Designing a Minibinder against a Bacterial Glyoxalase

A protein surface that mixes nonpolar side chains with charged groups and exposed backbone poses a chemical problem: a binder gains by covering hydrocarbon, but pays for each polar group it takes out of water without supplying a partner. The target here, a bacterial glyoxalase, presents such a surface to a helical minibinder of 70 residues. All structures and effects on binding are computed, so they are plausible estimates rather than measurements.

Target sequence: MTRWQLDHVQLAIPVGAEELCDGFYVGLLGFAVQTKPPVLELRGGRWYRRDDVQVHLGVEGDFRPARKAHPALAIDGYDDLLERLRAAEVEVLENDEIAGTRRCHVLDPVGNRIELIDVTTVR

Starting binder: NFLDFLSDEELIEFMREFLRGLADERQPFDPAAVFFLKYLKAKGKGELIPALYKIVWRVVRERRRREDAQ

Modelled complex:
């Protein structure tokens, strides 16, 4: 029986924005910076990990955040995270279009959209 | 660097107006945000970093709203 797991999601960032993004992914979302293979360090970017979730940031020279494409992260402790994001003045756009599911969208410091889902409300 | 002559309040206002101006003119503002973060760290002004992020959240949000309206 074949089983699939998500290994990581990749987002693009502009040149030099790694440290700016750390303030969001590490400082607010609680990811840890992962060591990249040495051959990839020269390309810039960041690898983040929290639990089984991996987010990679890749440098893109003509960076423009995607309008629609985004990852969705199901999280435990949803209310605590939203409180932390709001205290940092991150705009949290909650949405109730899916009955029984709590979710929101936020933007990282370079404008990538991230969907956050309360895992306790996911089937 | 003329930023060295600004008080903390003047520096925050300069960063706000500079980043907002770039965003209003639809210019890339990410390089300036990166520069300001590095500047604050290099000058030992880490206590101003939250103020920089508040400015960044505002200009990022405004860029998104502009793009969504098109």
């Amino acid at each position: 029986m074949t089983r699939w797991q998500l290994d990581h999601v990749q987002l693009a960032i502009p040149v030099g924005a790694e440290e700016l993004c750390d303030g969001f992914y590490v400082g607010l979302l609680g990811f840890a910076v992962q060591t990249k293979p040495p051959v990839l360090e020269l390309r810039g970017g960041r690898w983040y990990r929290r639990d089984d979730v991996q987010v990679h940031l890749g440098v893109e020279g003509d960076f423009r955040p995607a309008r629609k494409a985004h990852p969705a992260l199901a999280i435990d402790g949803y209310d605590d995270l939203l409180e932390r994001l709001r205290a940092a003045e991150v705009e949290v756009l909650e949405n109730d279009e899916i009955a029984g599911t709590r979710r929101c969208h936020v933007l990282d410091p370079v404008g990538n959209r991230i969907e956050l889902i309360d895992v306790t409300t996911v089937r | 660097n003329f930023l060295d002559f600004l008080s903390d309040e003047e520096l925050i206002e300069f960063m706000r107006e500079f980043l907002r101006g770039l965003a209003d003119e639809r210019q890339p503002f990410d390089p300036a945000a990166v520069f300001f973060l590095k500047y604050l760290k290099a000058k030992g002004k880490g206590e101003l970093i939250p103020a920089l992020y508040k400015i960044v959240w505002r200009v990022v949000r405004e860029r998104r709203r502009r793009e969504d309206a098109q």

Each variant is made from, and compared with, the best design so far, called the reference.

Variant 1. Glu67 to Lys with Asp68 to Glu is predicted to bind far worse than the starting reference. Near the end of binder helix 3, Glu67 originally hydrogen-bonds through its backbone to target Arg67, while Asp68 grazes target Arg113. The variant cannot be placed reliably on the target, and neither edit can be blamed alone.

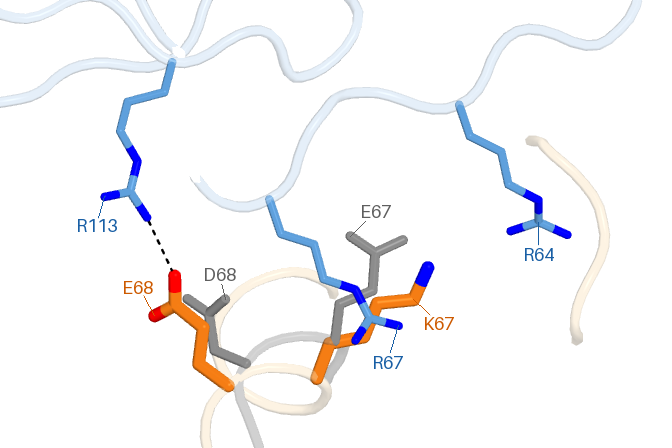
Glu67 to Lys and Asp68 to Glu, with old side chains in gray, new ones in orange, and target Arg64, Arg67 and Arg113 in blue. The close-ups each come from a single predicted structure, whose polar contacts are dashed; the text goes by what most predictions agree on, which may be fewer bonds.

Variant 2. With Tyr53 to Ile and Trp57 to Asn, predicted affinity comes out far behind the reference. On helix 3, Tyr53 ordinarily covers target Leu20 and Gly23, and Trp57 lies against a target patch including Phe24, Val90 and Pro109. No dependable binding arrangement emerges, plausibly because two large rings are removed together.

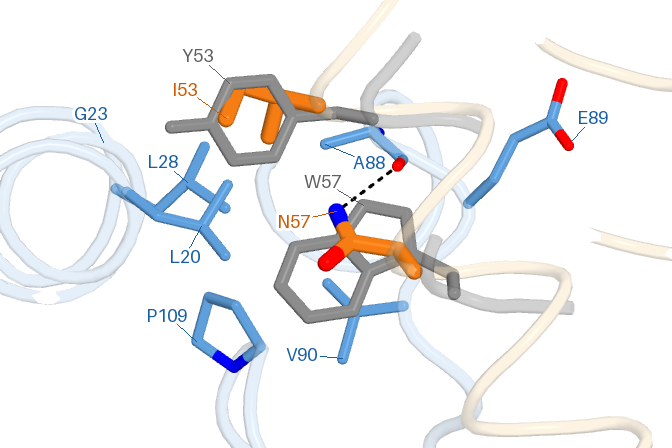
Tyr53 to Ile and Trp57 to Asn, with target Leu20, Gly23, Val90 and Pro109.

Variant 3. Tyr53 to Ser is strongly unfavorable for modelled binding. Tyrosine both packs against target Leu20 and hydrogen-bonds to its backbone, whereas serine scarcely reaches it. Contacts along binder helix 2 also rearrange, suggesting that the ring helps seat the whole binder.

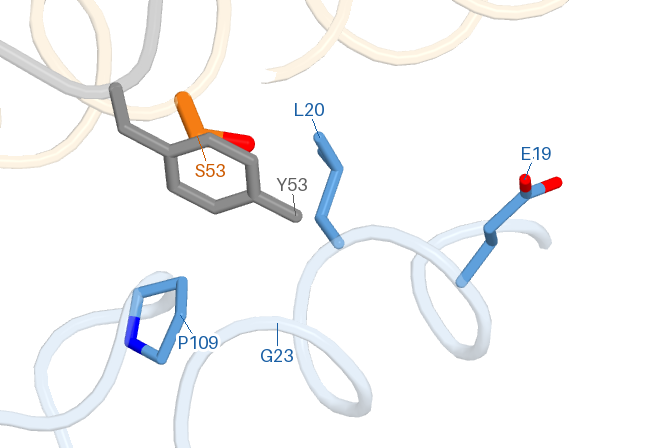
Tyr53 to Ser, with target Glu19, Leu20, Gly23 and Pro109.

Variant 4. Lys54 to Tyr is predicted to reduce affinity greatly. The helix 3 lysine rests against target Glu89 and forms a salt bridge with it, which a neutral tyrosine cannot replace. That loss is a possible cause, but the variant's placement is too uncertain to show new contacts.

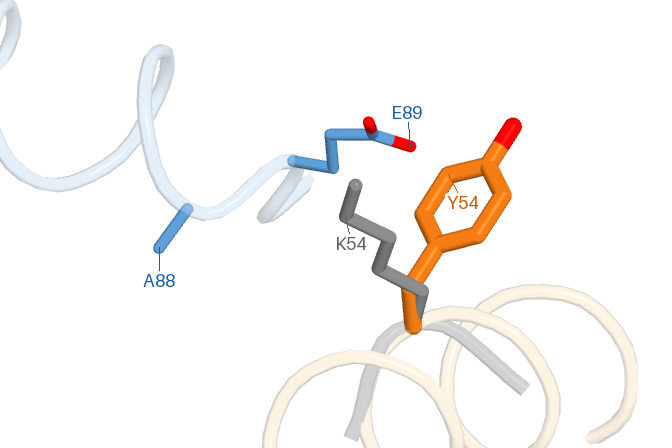
Lys54 to Tyr, laid onto the reference's pose beside target Ala88 and Glu89.

Variant 5. For Asp30 to Leu, predicted affinity is essentially unaltered. On helix 2, aspartate contacts target Pro14, while leucine also reaches target Phe63 and Val110. The wider nonpolar contact brings no clear advantage, and the starting design remains the reference.

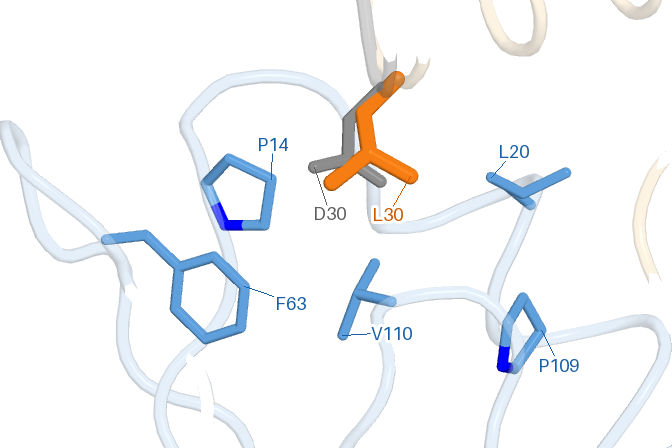
Asp30 to Leu, with target Pro14, Phe63 and Val110.

Variant 6. Asp30 to Val is predicted to bind better than the reference. Valine keeps the contact with target Pro14 and adds target Val110, while binder Val60 gains target Pro109. Leucine makes these contacts too, so valine's advantage may lie in its compact shape. Val30 is carried forward.

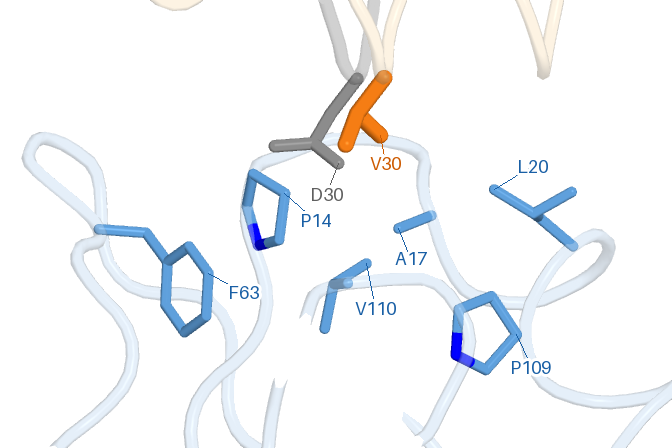
Asp30 to Val, with target Pro14, Pro109 and Val110.

Variant 7. The computed affinity of Arg64 to Gln comes out about even with the reference. Both side chains extend from helix 3 to lie against target Leu107. Glutamine removes a positive charge near target Arg113, but no net benefit appears, and the edit is not kept.

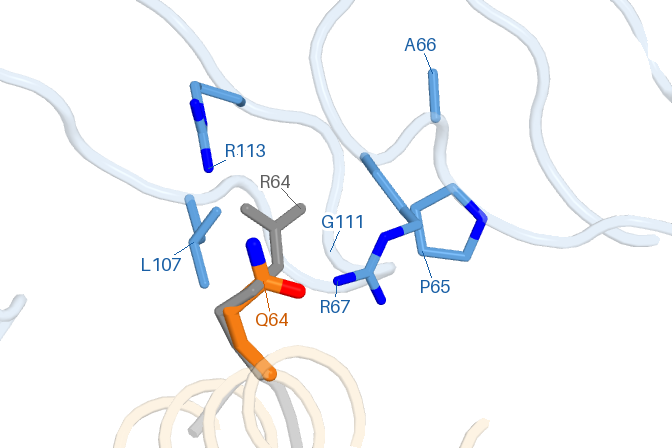
Binder Arg64 to Gln, with target Leu107, Gly111 and Arg113.

Variant 8. Tyr53 to His is unfavorable for predicted binding. Histidine still covers target Leu20 and Gly23, but the hydrogen bond to the Leu20 backbone disappears. A smaller ring apparently does only part of tyrosine's job.

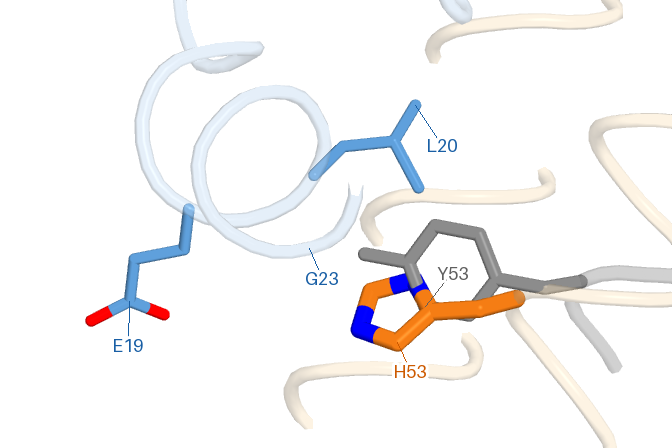
Tyr53 to His, with target Glu19, Leu20 and Gly23.

Variant 9. Val30 to Phe is predicted to reduce affinity. Phenylalanine touches target Pro14 and Val110 just as valine does, but binder Ala33 and Val34 lose contact with target Leu20. The bulky ring may prop helix 2 away from the surface.

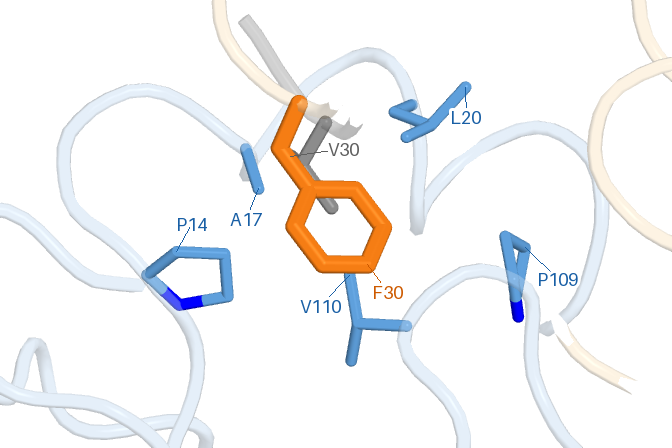
Val30 to Phe, with target Pro14, Leu20 and Val110.

Variant 10. For Tyr53 to Met, modelled affinity is severely compromised. Methionine retains packing with target Leu20 but loses the backbone hydrogen bond and the contact with target Gly23. Taken with serine and histidine, this suggests that the position needs both a flat ring and a hydrogen-bonding group with sufficient reach.

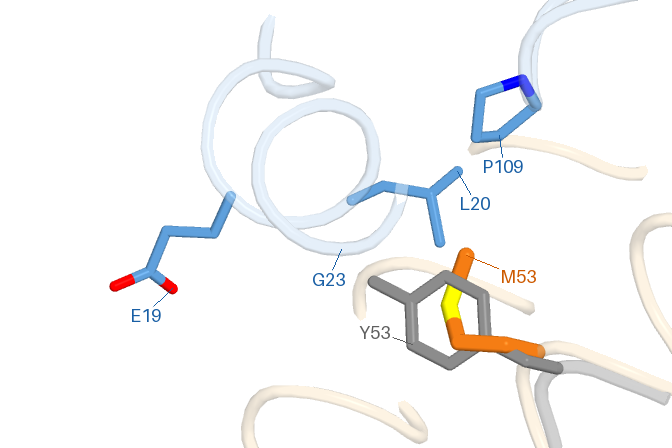
Tyr53 to Met, with target Glu19, Leu20, Gly23 and Pro109.

Variant 11. Trp57 to Tyr, assessed against the reference, is expected to bind better. Tyrosine keeps target Phe24, Val90 and Pro109, gives up target Glu89 and Asp108, and gains target Leu28. The smaller ring seems to fit the nonpolar patch without covering its acidic rim. Tyr57 joins Val30 in the reference.

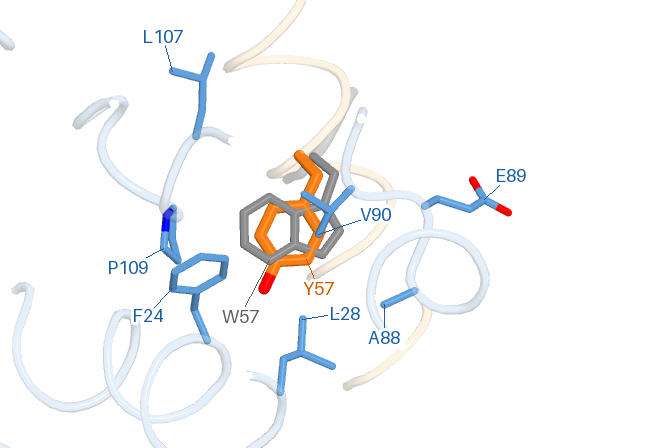
Trp57 to Tyr, with target Phe24, Leu28, Glu89, Val90 and Pro109.

Variant 12. The predicted affinity of Val56 to Lys comes out far behind. Both residues contact target Pro109 from helix 3, and lysine adds a hydrogen bond to its backbone, but binder Val60 loses its contact with that proline. The cost of partly burying a charge probably outweighs the new bond.

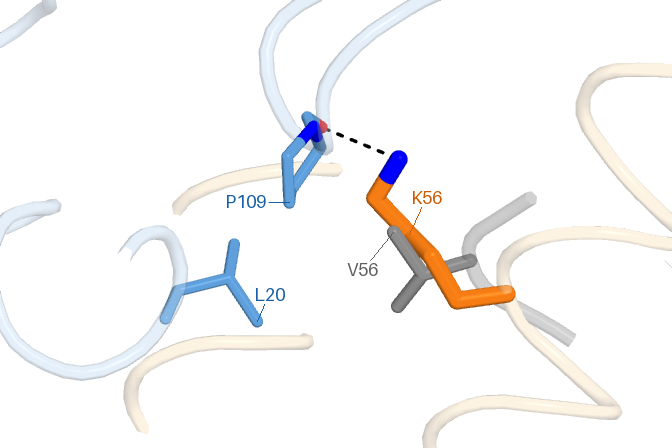
Val56 to Lys, with target Leu20 and Pro109.

Variant 13. Lys41 to Glu is roughly neutral for computed binding. A salt bridge from helix 2 to target Glu19 gives way to a pair of neighboring negative charges. The contacts do not explain this tolerance, although surrounding water may screen the repulsion. The reference keeps Lys41.

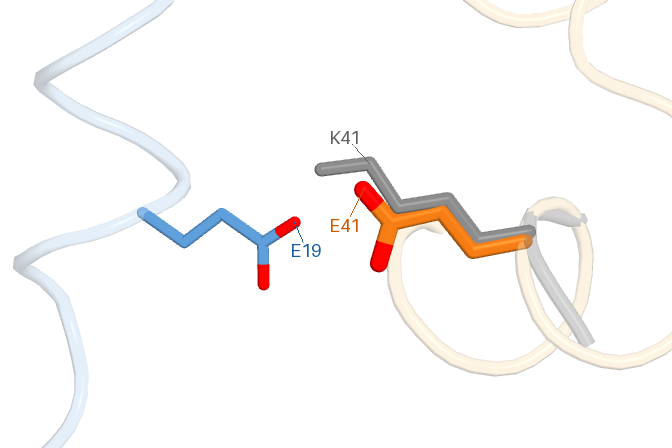
Lys41 to Glu, with target Glu19.

Variant 14. Glu67 to Val is predicted to preserve affinity. The backbone hydrogen bond to target Arg67 is replaced by packing against the same residue. An acid thus appears dispensable at this binder position, but the edit offers no gain and is not retained.

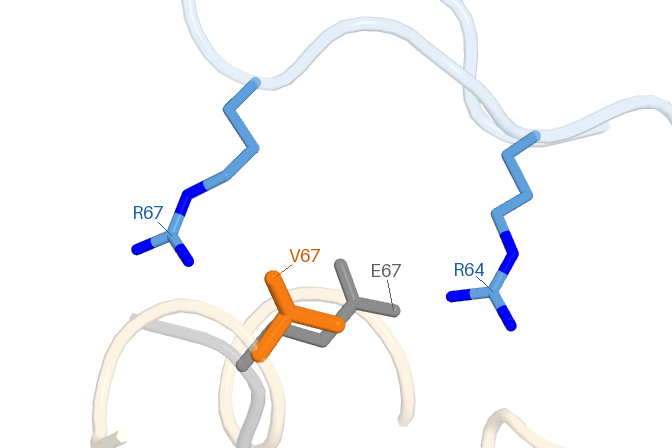
Binder Glu67 to Val, with target Arg64 and Arg67.

Variant 15. For Val34 to Glu with Val56 to Phe, expected affinity is severely compromised. Val34 rests on target Leu20; glutamate instead hydrogen-bonds to that backbone and touches target Gly16 and Ala17, but approaches target Glu18 and Glu19. Phe56 keeps target Pro109 and adds Leu20, while binder Val30 and Tyr57 lose their proline contacts. Repulsion, crowding or both could be responsible.

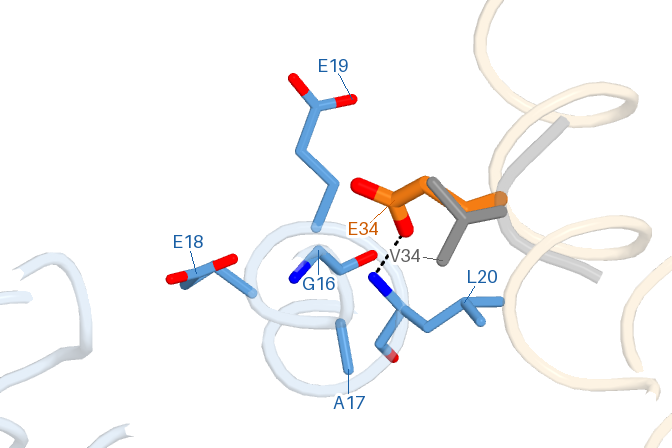
Val34 to Glu, with target Gly16, Ala17, Glu18, Glu19 and Leu20.

Variant 16. Ala33 to Glu is predicted to bind worse than the reference. Either side chain meets target Leu20 from helix 2. A methyl group presumably suits this nonpolar neighbor better than a larger, charged group that needs water.

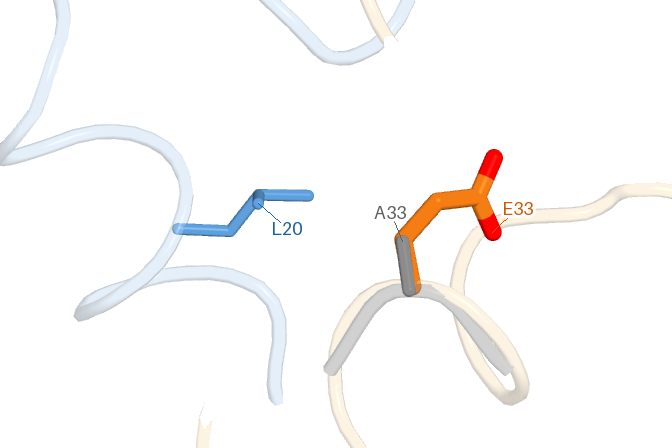
Ala33 to Glu, with target Leu20.

Variant 17. The modelled affinity of Arg64 to Leu comes out behind. In the current reference, this binder arginine hydrogen-bonds to the backbone of target Ala66 and Gly111. Leucine keeps only the packing against target Leu107. Glutamine also lacks those bonds yet is tolerated in variant 7, so the penalty may come from placing hydrocarbon beside polar backbone.

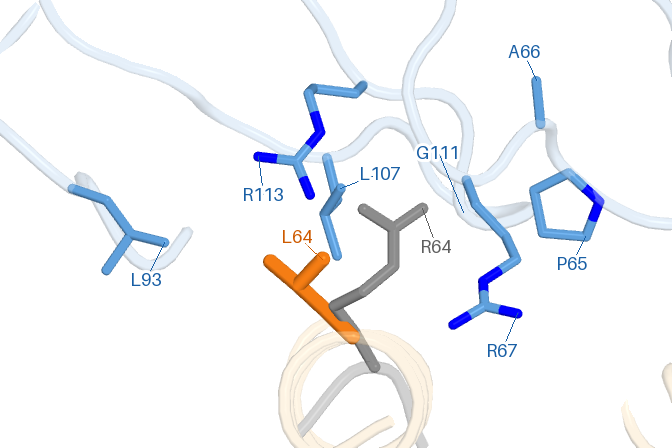
Binder Arg64 to Leu, with target Ala66, Leu107, Gly111 and Arg113.

Variant 18. Pro31 to Phe with Arg64 to Gln is favorable for predicted binding. Pro31 has no consistent partner, whereas Phe31 rests on target Val15. Nearby on helix 2, Gln27 gains a hydrogen bond to that valine's backbone, though Val34 and Leu37 leave target Leu20. Gln64 keeps target Leu107, shedding both arginine's hydrogen bonds and its charge near target Arg113. The neutral result of variant 7 points toward Phe31, but that edit is never tested alone, so the credit stays with the pair. Both are kept.

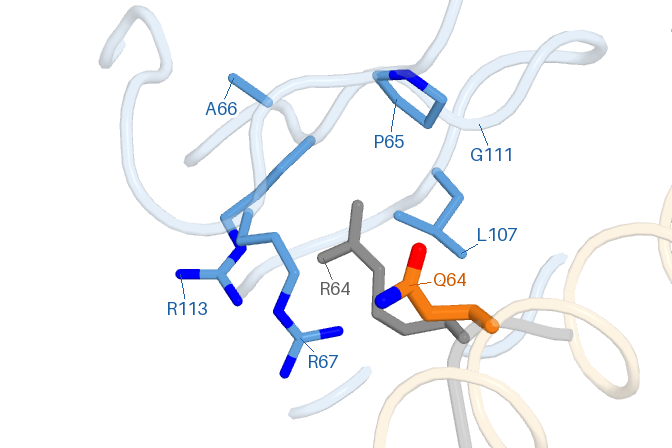
Binder Arg64 to Gln, with target Ala66, Leu107, Gly111 and Arg113.

The best design is variant 18, which carries Asp30 to Val, Pro31 to Phe, Trp57 to Tyr and Arg64 to Gln. It is predicted to bind far better than the start, and its interface is modelled with confidence.

Final binder: NFLDFLSDEELIEFMREFLRGLADERQPFVFAAVFFLKYLKAKGKGELIPALYKIVYRVVRERQRREDAQ

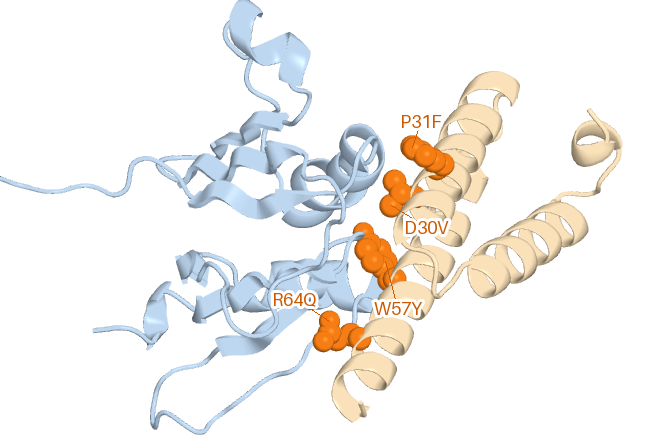
The final complex, with the target in pale blue, the binder in pale orange, and side chains that differ from the start as orange spheres.

For this target, the predictions favor an interface built around two tyrosines on binder helix 3. Tyr53 packs against target Leu20 and Gly23 and hydrogen-bonds to their backbone, while Tyr57 fits among target Phe24, Leu28, Val90 and Pro109. Compact nonpolar side chains at binder positions 30, 33 and 56 support them. Toward the edges, the predictions favor keeping binder Lys54 and pairing Phe31 with a polar Gln64, whereas positions 41 and 67 tolerate the changes tried. They argue against replacing Tyr53, putting a bulky ring at 30 or leucine at 64, and introducing charge at 33 or 56, where the binder meets target Leu20 and Pro109.